Researcher: The target is a ribosomal protein eL8/eL30/eS12/Gadd45 domain-containing protein from Clostridia.

Target sequence: MVNNQKICGLIGLATKAGKIVAGTDACIQEIEKRNVKLLILAVDASDRTKNTFKEKCKEFNINIYEKLTINEISNSIGKSNKAVLGIKDIGFAKAMNKIINGGEMIG

Starting nanobody: QLQLQESGPGLVKPSETLSLTCTVSGGSVENQNYYWSWIRQPPGKGLEWIGHINFIELTYYNPSLKNRVTISVDTSKNQFSLKLSSVTAADTAVYYCARTDGRSGKIDSRGQGTLVTVSS

Computed backbone of the complex, before any changes:
Amino acid sequence: MVNNQKICGLIGLATKAGKIVAGTDACIQEIEKRNVKLLILAVDASDRTKNTFKEKCKEFNINIYEKLTINEISNSIGKSNKAVLGIKDIGFAKAMNKIINGGEMIG
Amino acid sequence: QLQLQESGPGLVKPSETLSLTCTVSGGSVENQNYYWSWIRQPPGKGLEWIGHINFIELTYYNPSLKNRVTISVDTSKNQFSLKLSSVTAADTAVYYCARTDGRSGKIDSRGQGTLVTVSS
Repeated sequence: MVNNQKICGLIGLATKAGKIVAGTDACIQEIEKRNVKLLILAVDASDRTKNTFKEKCKEFNINIYEKLTINEISNSIGKSNKAVLGIKDIGFAKAMNKIINGGEMIG
Repeated sequence: QLQLQESGPGLVKPSETLSLTCTVSGGSVENQNYYWSWIRQPPGKGLEWIGHINFIELTYYNPSLKNRVTISVDTSKNQFSLKLSSVTAADTAVYYCARTDGRSGKIDSRGQGTLVTVSS
């Protein structure tokens, strides 16, 4: 919950900086160019979309953050109906990952 | 040519923190294709995976060691490090740093290893 809010905030900053790509075809193209450093995949994306990106990210060794809904992803970038978002900047990807790791401790 | 070299104290007192650094040359710790791993071999036993860190500093640790392990990277020095807290004699081992291929999960390069003895 708190981690999702922080991740959405970083997505907003990355969007403003021009460091994201959104949508299925655009993300695939940027993954193949090795421009995607972290993938955000909606928990409520179709099984076909999930399978496509899990296979592609495994091929290119890209980690996936799969905790946000389509609405949360879309709202964070000022769009609608976006199930997939690629983070194109290693600095933003590292910052997002620190939030993910910090939220995994129990106690 | 990729080279991995462990450095750090060979003797650590019980209850203290074991600290090792791996210096990488001929490659980059920020390379997306690889994980940077620590493994160890206690005397007379097999290899035990400790954990690894990737290019966005995402860490994964052996569950049996998880509460005591920190792996970090220093990109400016092209190094990655292991800290293992609250050591006991059971932590005496040869420690290796390694590069692990992200696709296959196999180690494709390993350092020479350094013996760390936990002793009073």

Modeller: Every structure and outcome here reflects a computed picture of the interface, and none is a laboratory measurement.

Researcher: Numbering sequentially along each chain, the first variant makes Asn54→Ile and Phe55→Pro in the binder's CDR2. Asn54 hydrogen-bonds to target Asn63, and Phe55 rests against target Lys37 and Ile90. How does it fare?

Modeller: It ranks worse than the start and has no reliable pose. Losing both a hydrogen-bonding amide and an aromatic ring could explain that, but neither swap can be singled out.

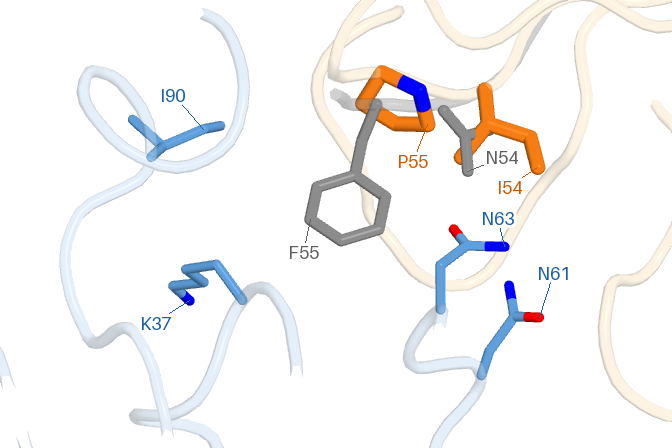
Asn54→Ile and Phe55→Pro are overlaid on the earlier pose, with old side chains gray, new ones orange, and target Lys37, Asn61, Asn63 and Ile90 blue. The close-ups each come from a single predicted structure, whose polar contacts are dashed; the discussion ignores those that don't recur across predictions.

Researcher: What about Ile56→Asp? The isoleucine lies against target Asn63 and Asn97, and its backbone hydrogen-bonds to Asn97.

Modeller: Predicted binding is reduced, and the binder's placement is uncertain. A carboxylate is probably costly to shield from water where a nonpolar side chain used to sit.

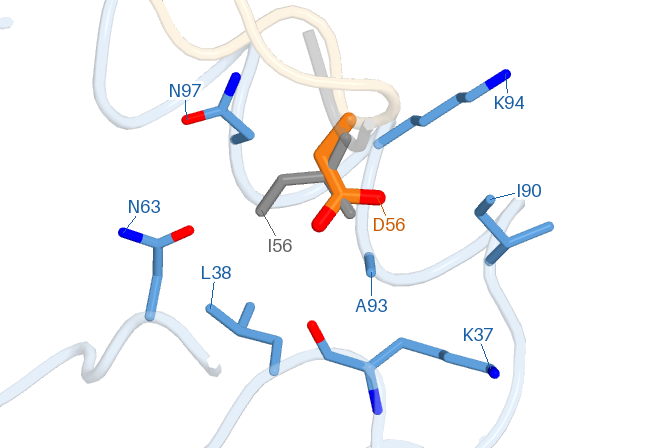
Ile56→Asp is overlaid on the earlier pose near target Asn63, Ala93, Lys94 and Asn97.

Researcher: And Ile56→Leu, at those same contacts?

Modeller: It ranks worse, with no dependable pose. Leucine matches isoleucine in size and greasiness but branches farther from the backbone, which suggests that shape matters here.

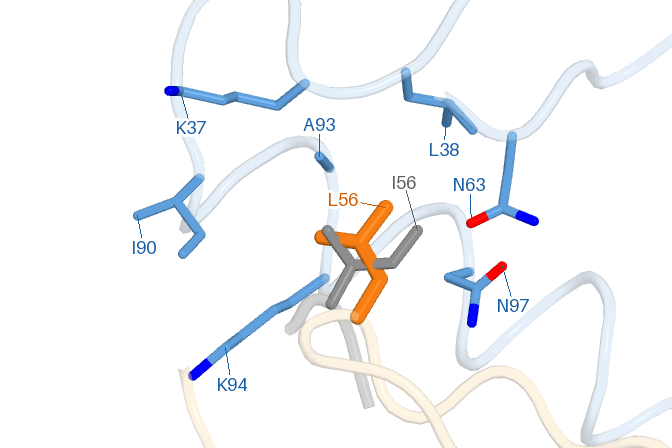
Ile56→Leu is shown with target Leu38, Asn63 and Asn97.

Researcher: In CDR1, take Glu30→Lys with Tyr34→Ala. Glu30 contacts target Ile90 and forms a salt bridge with target Lys94, while Tyr34 only grazes target Asn61.

Modeller: Predicted affinity decreases, so the start remains the current lead. The new contacts are uncertain. Lys30 would likely repel target Lys94, though removing the tyrosine ring may also unsettle the binder's loops.

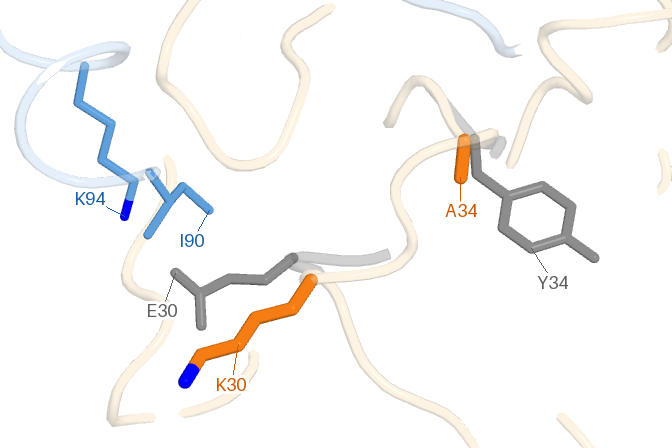
Glu30→Lys and Tyr34→Ala are overlaid on the earlier pose with target Ile90 and Lys94.

Researcher: How about Asn54→Ser with Leu58→Asp? Asn54 bonds to target Asn63, and Leu58 leans on target Asn63 and Asn97.

Modeller: The pair is predicted to impair binding, and no clear pose emerges. Serine may be too short to keep the bond, and aspartate puts charge at a packing contact. Either could be responsible.

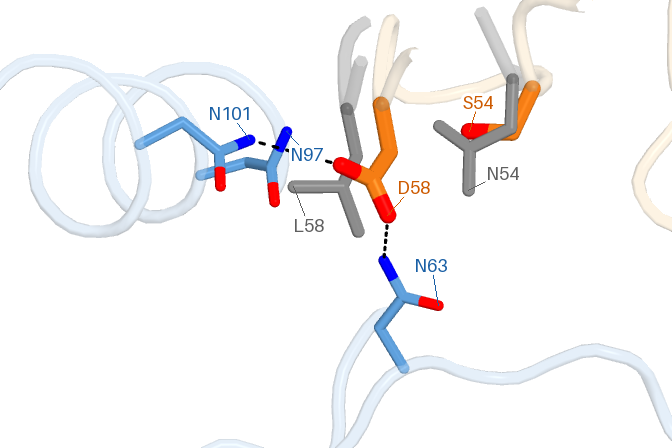
Asn54→Ser and Leu58→Asp appear with target Asn63, Asn97 and Asn101.

Researcher: What does Phe55→Tyr do, where the ring meets target Lys37 and Ile90?

Modeller: It ranks better and becomes the current lead. Tyr55 still lies against Lys37 and now hydrogen-bonds to the target backbone at Lys37 and Asn63. Binder Asn33 loses a hydrogen bond to target Arg34, the backbone of binder Glu57 loses one to target Asn97, and binder Leu58 leaves target Asn63. The anchoring offered by the added hydroxyl apparently outweighs those losses.

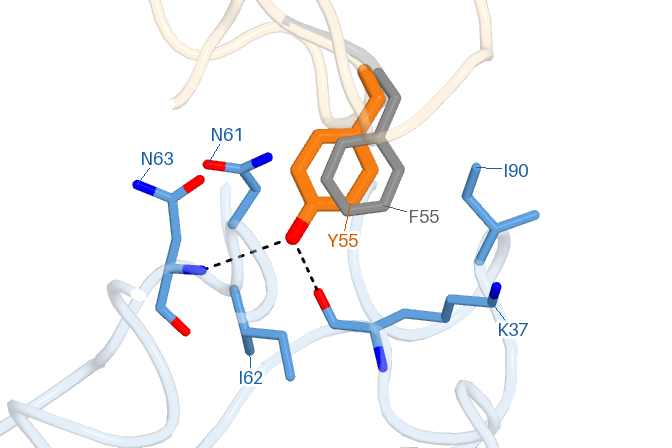
Phe55→Tyr is shown among target Lys37, Asn63 and Ile90.

Researcher: With Tyr55 carried forward, consider Ile56→Phe. Ile56 still touches target Asn63 and Asn97.

Modeller: Predicted binding is greatly reduced. There is no trustworthy pose, but a rigid ring is plausibly too bulky for the space isoleucine fills.

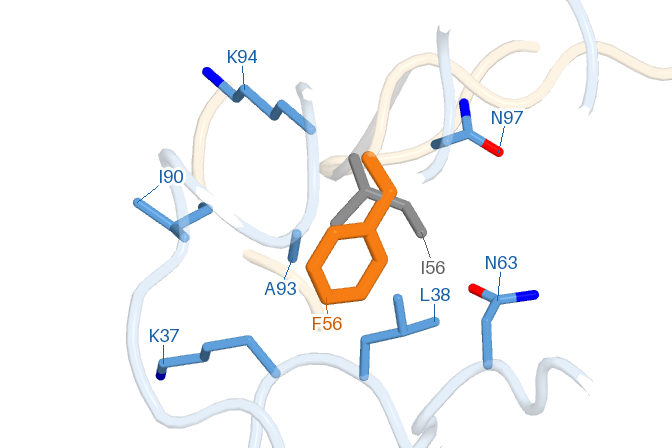
Ile56→Phe is overlaid on the earlier pose beside target Asn63, Lys94 and Asn97.

Researcher: And Gln32→Ser? This CDR1 glutamine hydrogen-bonds to the backbone of target Phe60 and rests on target Asn61.

Modeller: That variant ranks far worse than the current lead and cannot be placed reliably. Serine can hydrogen-bond too, but it probably lacks the reach to meet the target backbone.

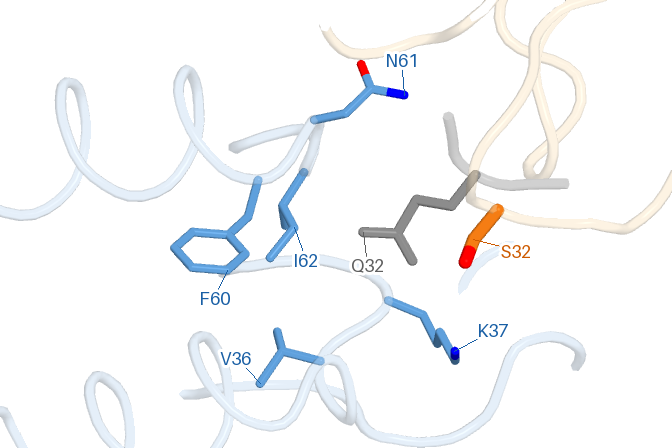
Gln32→Ser appears with target Lys37, Phe60 and Asn61.

Researcher: Suppose Glu30→Ser comes with Ile56→Tyr. Glu30 contacts target Ile90 and pairs with target Lys94, and Ile56 sits against target Asn63 and Asn97.

Modeller: Predicted affinity decreases sharply, leaving the pose unresolved. Serine cannot form the salt bridge and tyrosine may crowd its neighbours, but this variant does not separate the two effects.

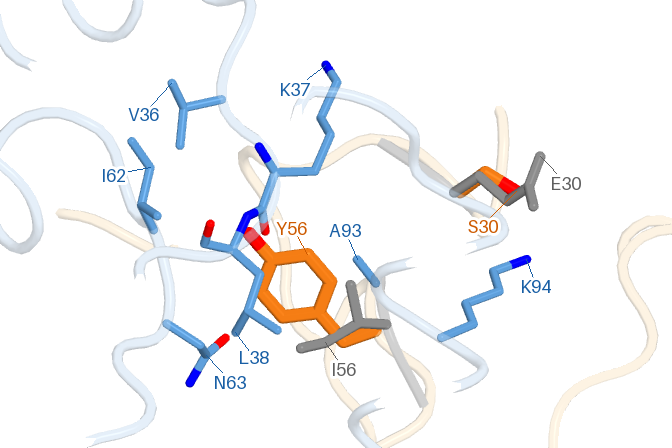
Glu30→Ser and Ile56→Tyr are overlaid on the earlier pose with target Lys37, Asn63, Ala93 and Lys94.

Researcher: What happens with Ile56→Thr, beside those two target asparagines?

Modeller: It ranks worse, though it keeps a defined pose. Thr56 retains the backbone bond to target Asn97, adds a side-chain bond to it, and touches target Lys37. Binder Tyr55 gains contact with target Ile90, binder Leu58 with target Asn63, and the backbone of binder Glu57 bonds to target Asn101. However, Glu30 loses its Ile90 contact and Lys94 salt bridge, and Tyr55 its bond to the Lys37 backbone. Threonine branches like isoleucine, which may preserve docking, while its smaller, polar side chain seems to shift the interface unfavorably.

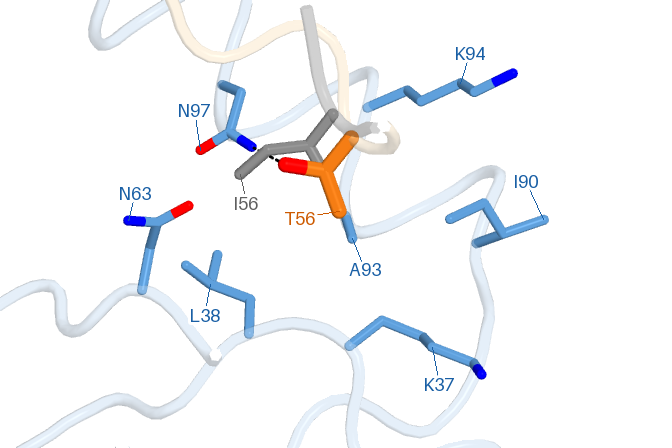
Ile56→Thr is shown with target Lys37, Asn63, Lys94 and Asn97.

Researcher: And Ile56→Tyr alone, replacing the isoleucine against target Asn63 and Asn97?

Modeller: It is predicted to impair binding severely, with no credible pose. Tyrosine is therefore damaging even with Glu30 intact, probably through its bulk, as with phenylalanine.

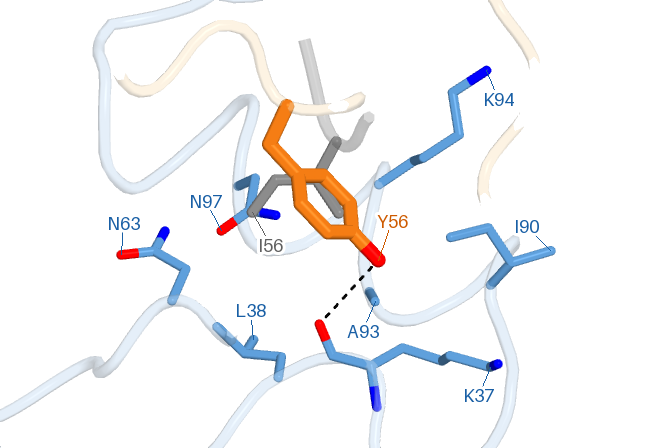
Ile56→Tyr appears among target Asn63, Ala93, Lys94 and Asn97.

Researcher: In CDR3, Gly102 just brushes target Asn61. How does Gly102→Arg compare?

Modeller: Predicted affinity increases greatly, and Arg102 joins Tyr55 in the current lead. The arginine lies along target Asn61 and hydrogen-bonds to its backbone and to target Asn63. Binder Asn33 also gains a bond to Asn61, and binder Thr75 to target Lys94. A long hydrogen-bond donor likely reaches polar groups that glycine leaves unused.

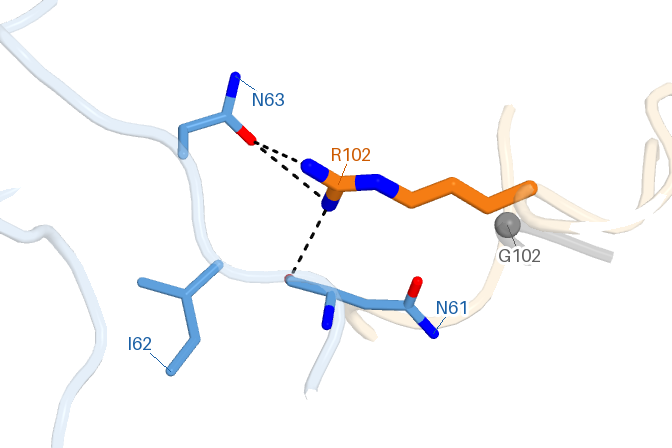
Gly102→Arg is shown beside target Asn61, Ile62 and Asn63.

Researcher: In this lead, Ile56 nestles against target Asn63, Ala93, Lys94 and Asn97, keeping its backbone bond. What about Ile56→Ser?

Modeller: The variant ranks far worse, and its docking is uncertain. Small, polar serine presumably cannot replace isoleucine's nonpolar contact with the target helix.

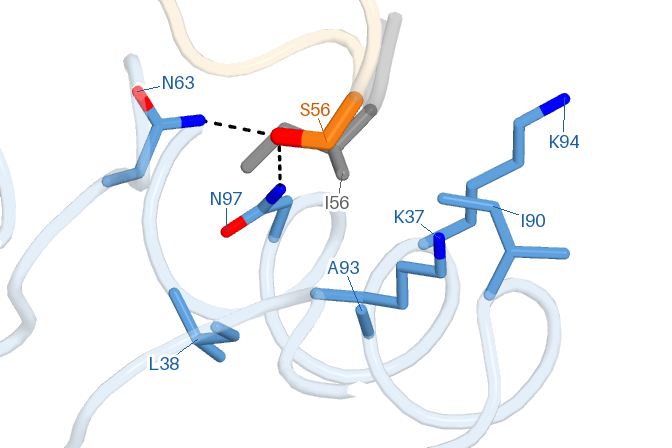
Ile56→Ser appears with target Asn63, Ala93, Lys94 and Asn97.

Researcher: Take Tyr60→Lys with Arg103→Gln. Binder Tyr60 has no consistent target contact, and Arg103 hydrogen-bonds to the backbone of target Glu59.

Modeller: Predicted binding is improved, and both swaps enter the current lead. Gln103 bonds to the target backbone at Lys58 and Glu59, and both touches and hydrogen-bonds to target Asn61. Lys60 makes no lasting contact. The glutamine's amide, which can donate and accept hydrogen bonds, is a plausible explanation, but no variant isolates it.

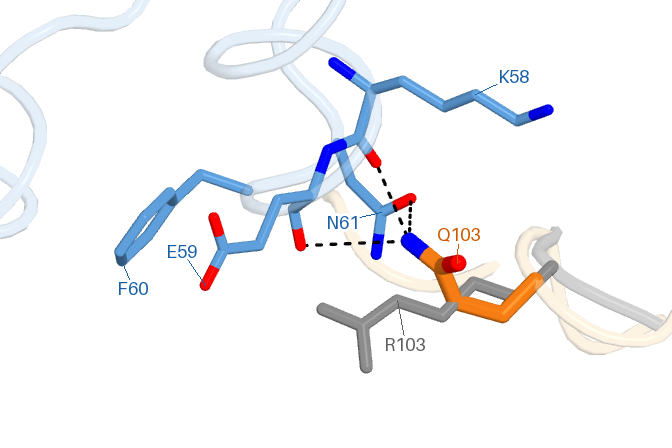
Arg103→Gln is shown with target Lys58, Glu59, Phe60 and Asn61.

Researcher: What of Asn54→His, where the binder's asparagine bonds to target Asn63?

Modeller: Predicted affinity decreases steeply, with no reliable pose to inspect. The larger ring may not fit the amide's bonding geometry. Isoleucine and serine would not reproduce that geometry either, although both came with other swaps.

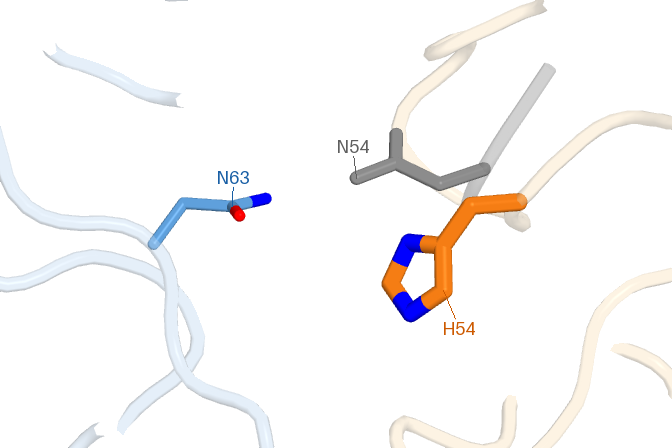
Asn54→His appears beside target Asn63.

Researcher: And Leu58→Val? Binder Leu58 now rests on target Asn97.

Modeller: Predicted binding is essentially unchanged, so the current lead keeps leucine. Val58 only skims target Asn63 and Asn97, and binder Ile56 loses its packing against Asn97. That suggests a little packing can be spared at this edge.

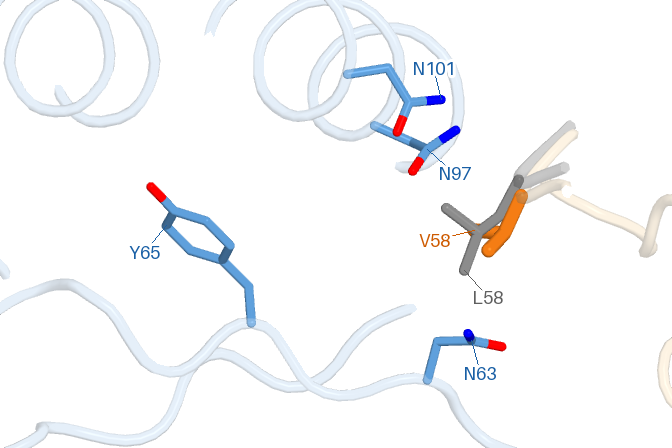
Leu58→Val is shown with target Asn63, Tyr65, Asn97 and Asn101.

Researcher: Which design is best overall?

Modeller: The one carrying Phe55→Tyr, Tyr60→Lys, Gly102→Arg and Arg103→Gln. It ranks far better than the start, and its interface is predicted with confidence.

Final sequence: QLQLQESGPGLVKPSETLSLTCTVSGGSVENQNYYWSWIRQPPGKGLEWIGHINYIELTKYNPSLKNRVTISVDTSKNQFSLKLSSVTAADTAVYYCARTDRQSGKIDSRGQGTLVTVSS

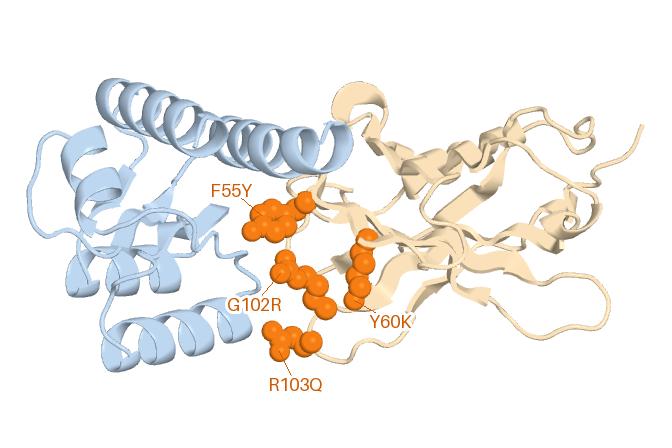
The whole final complex shows the target in pale blue and the binder in pale orange, with side chains that differ from the start as orange spheres.

Researcher: What does this target want from a binder?

Modeller: The predictions favor side chains that reach the target's backbone at Lys37 and from Lys58 to Asn63, along with the amides of Asn61 and Asn63. On the binder, that means tyrosine at 55, arginine at 102, glutamine at 32, asparagine at 54 and probably glutamine at 103, with Asn33 adding a bond to Asn61.

Against the target helix from Ile90 to Asn97, they favor a nonpolar side chain branched close to the backbone at binder position 56, where isoleucine outranks every replacement tried. Binder Glu30 and Glu57 supply negative charges for target Lys94, and binder position 58 accepts leucine or valine.

They disfavor aromatic, charged, small polar or differently branched residues at 56, shortening Gln32 to serine, and histidine at 54. Removing the acid at 30, or placing proline at 55 or aspartate at 58, also looks risky, though that evidence comes only from paired swaps.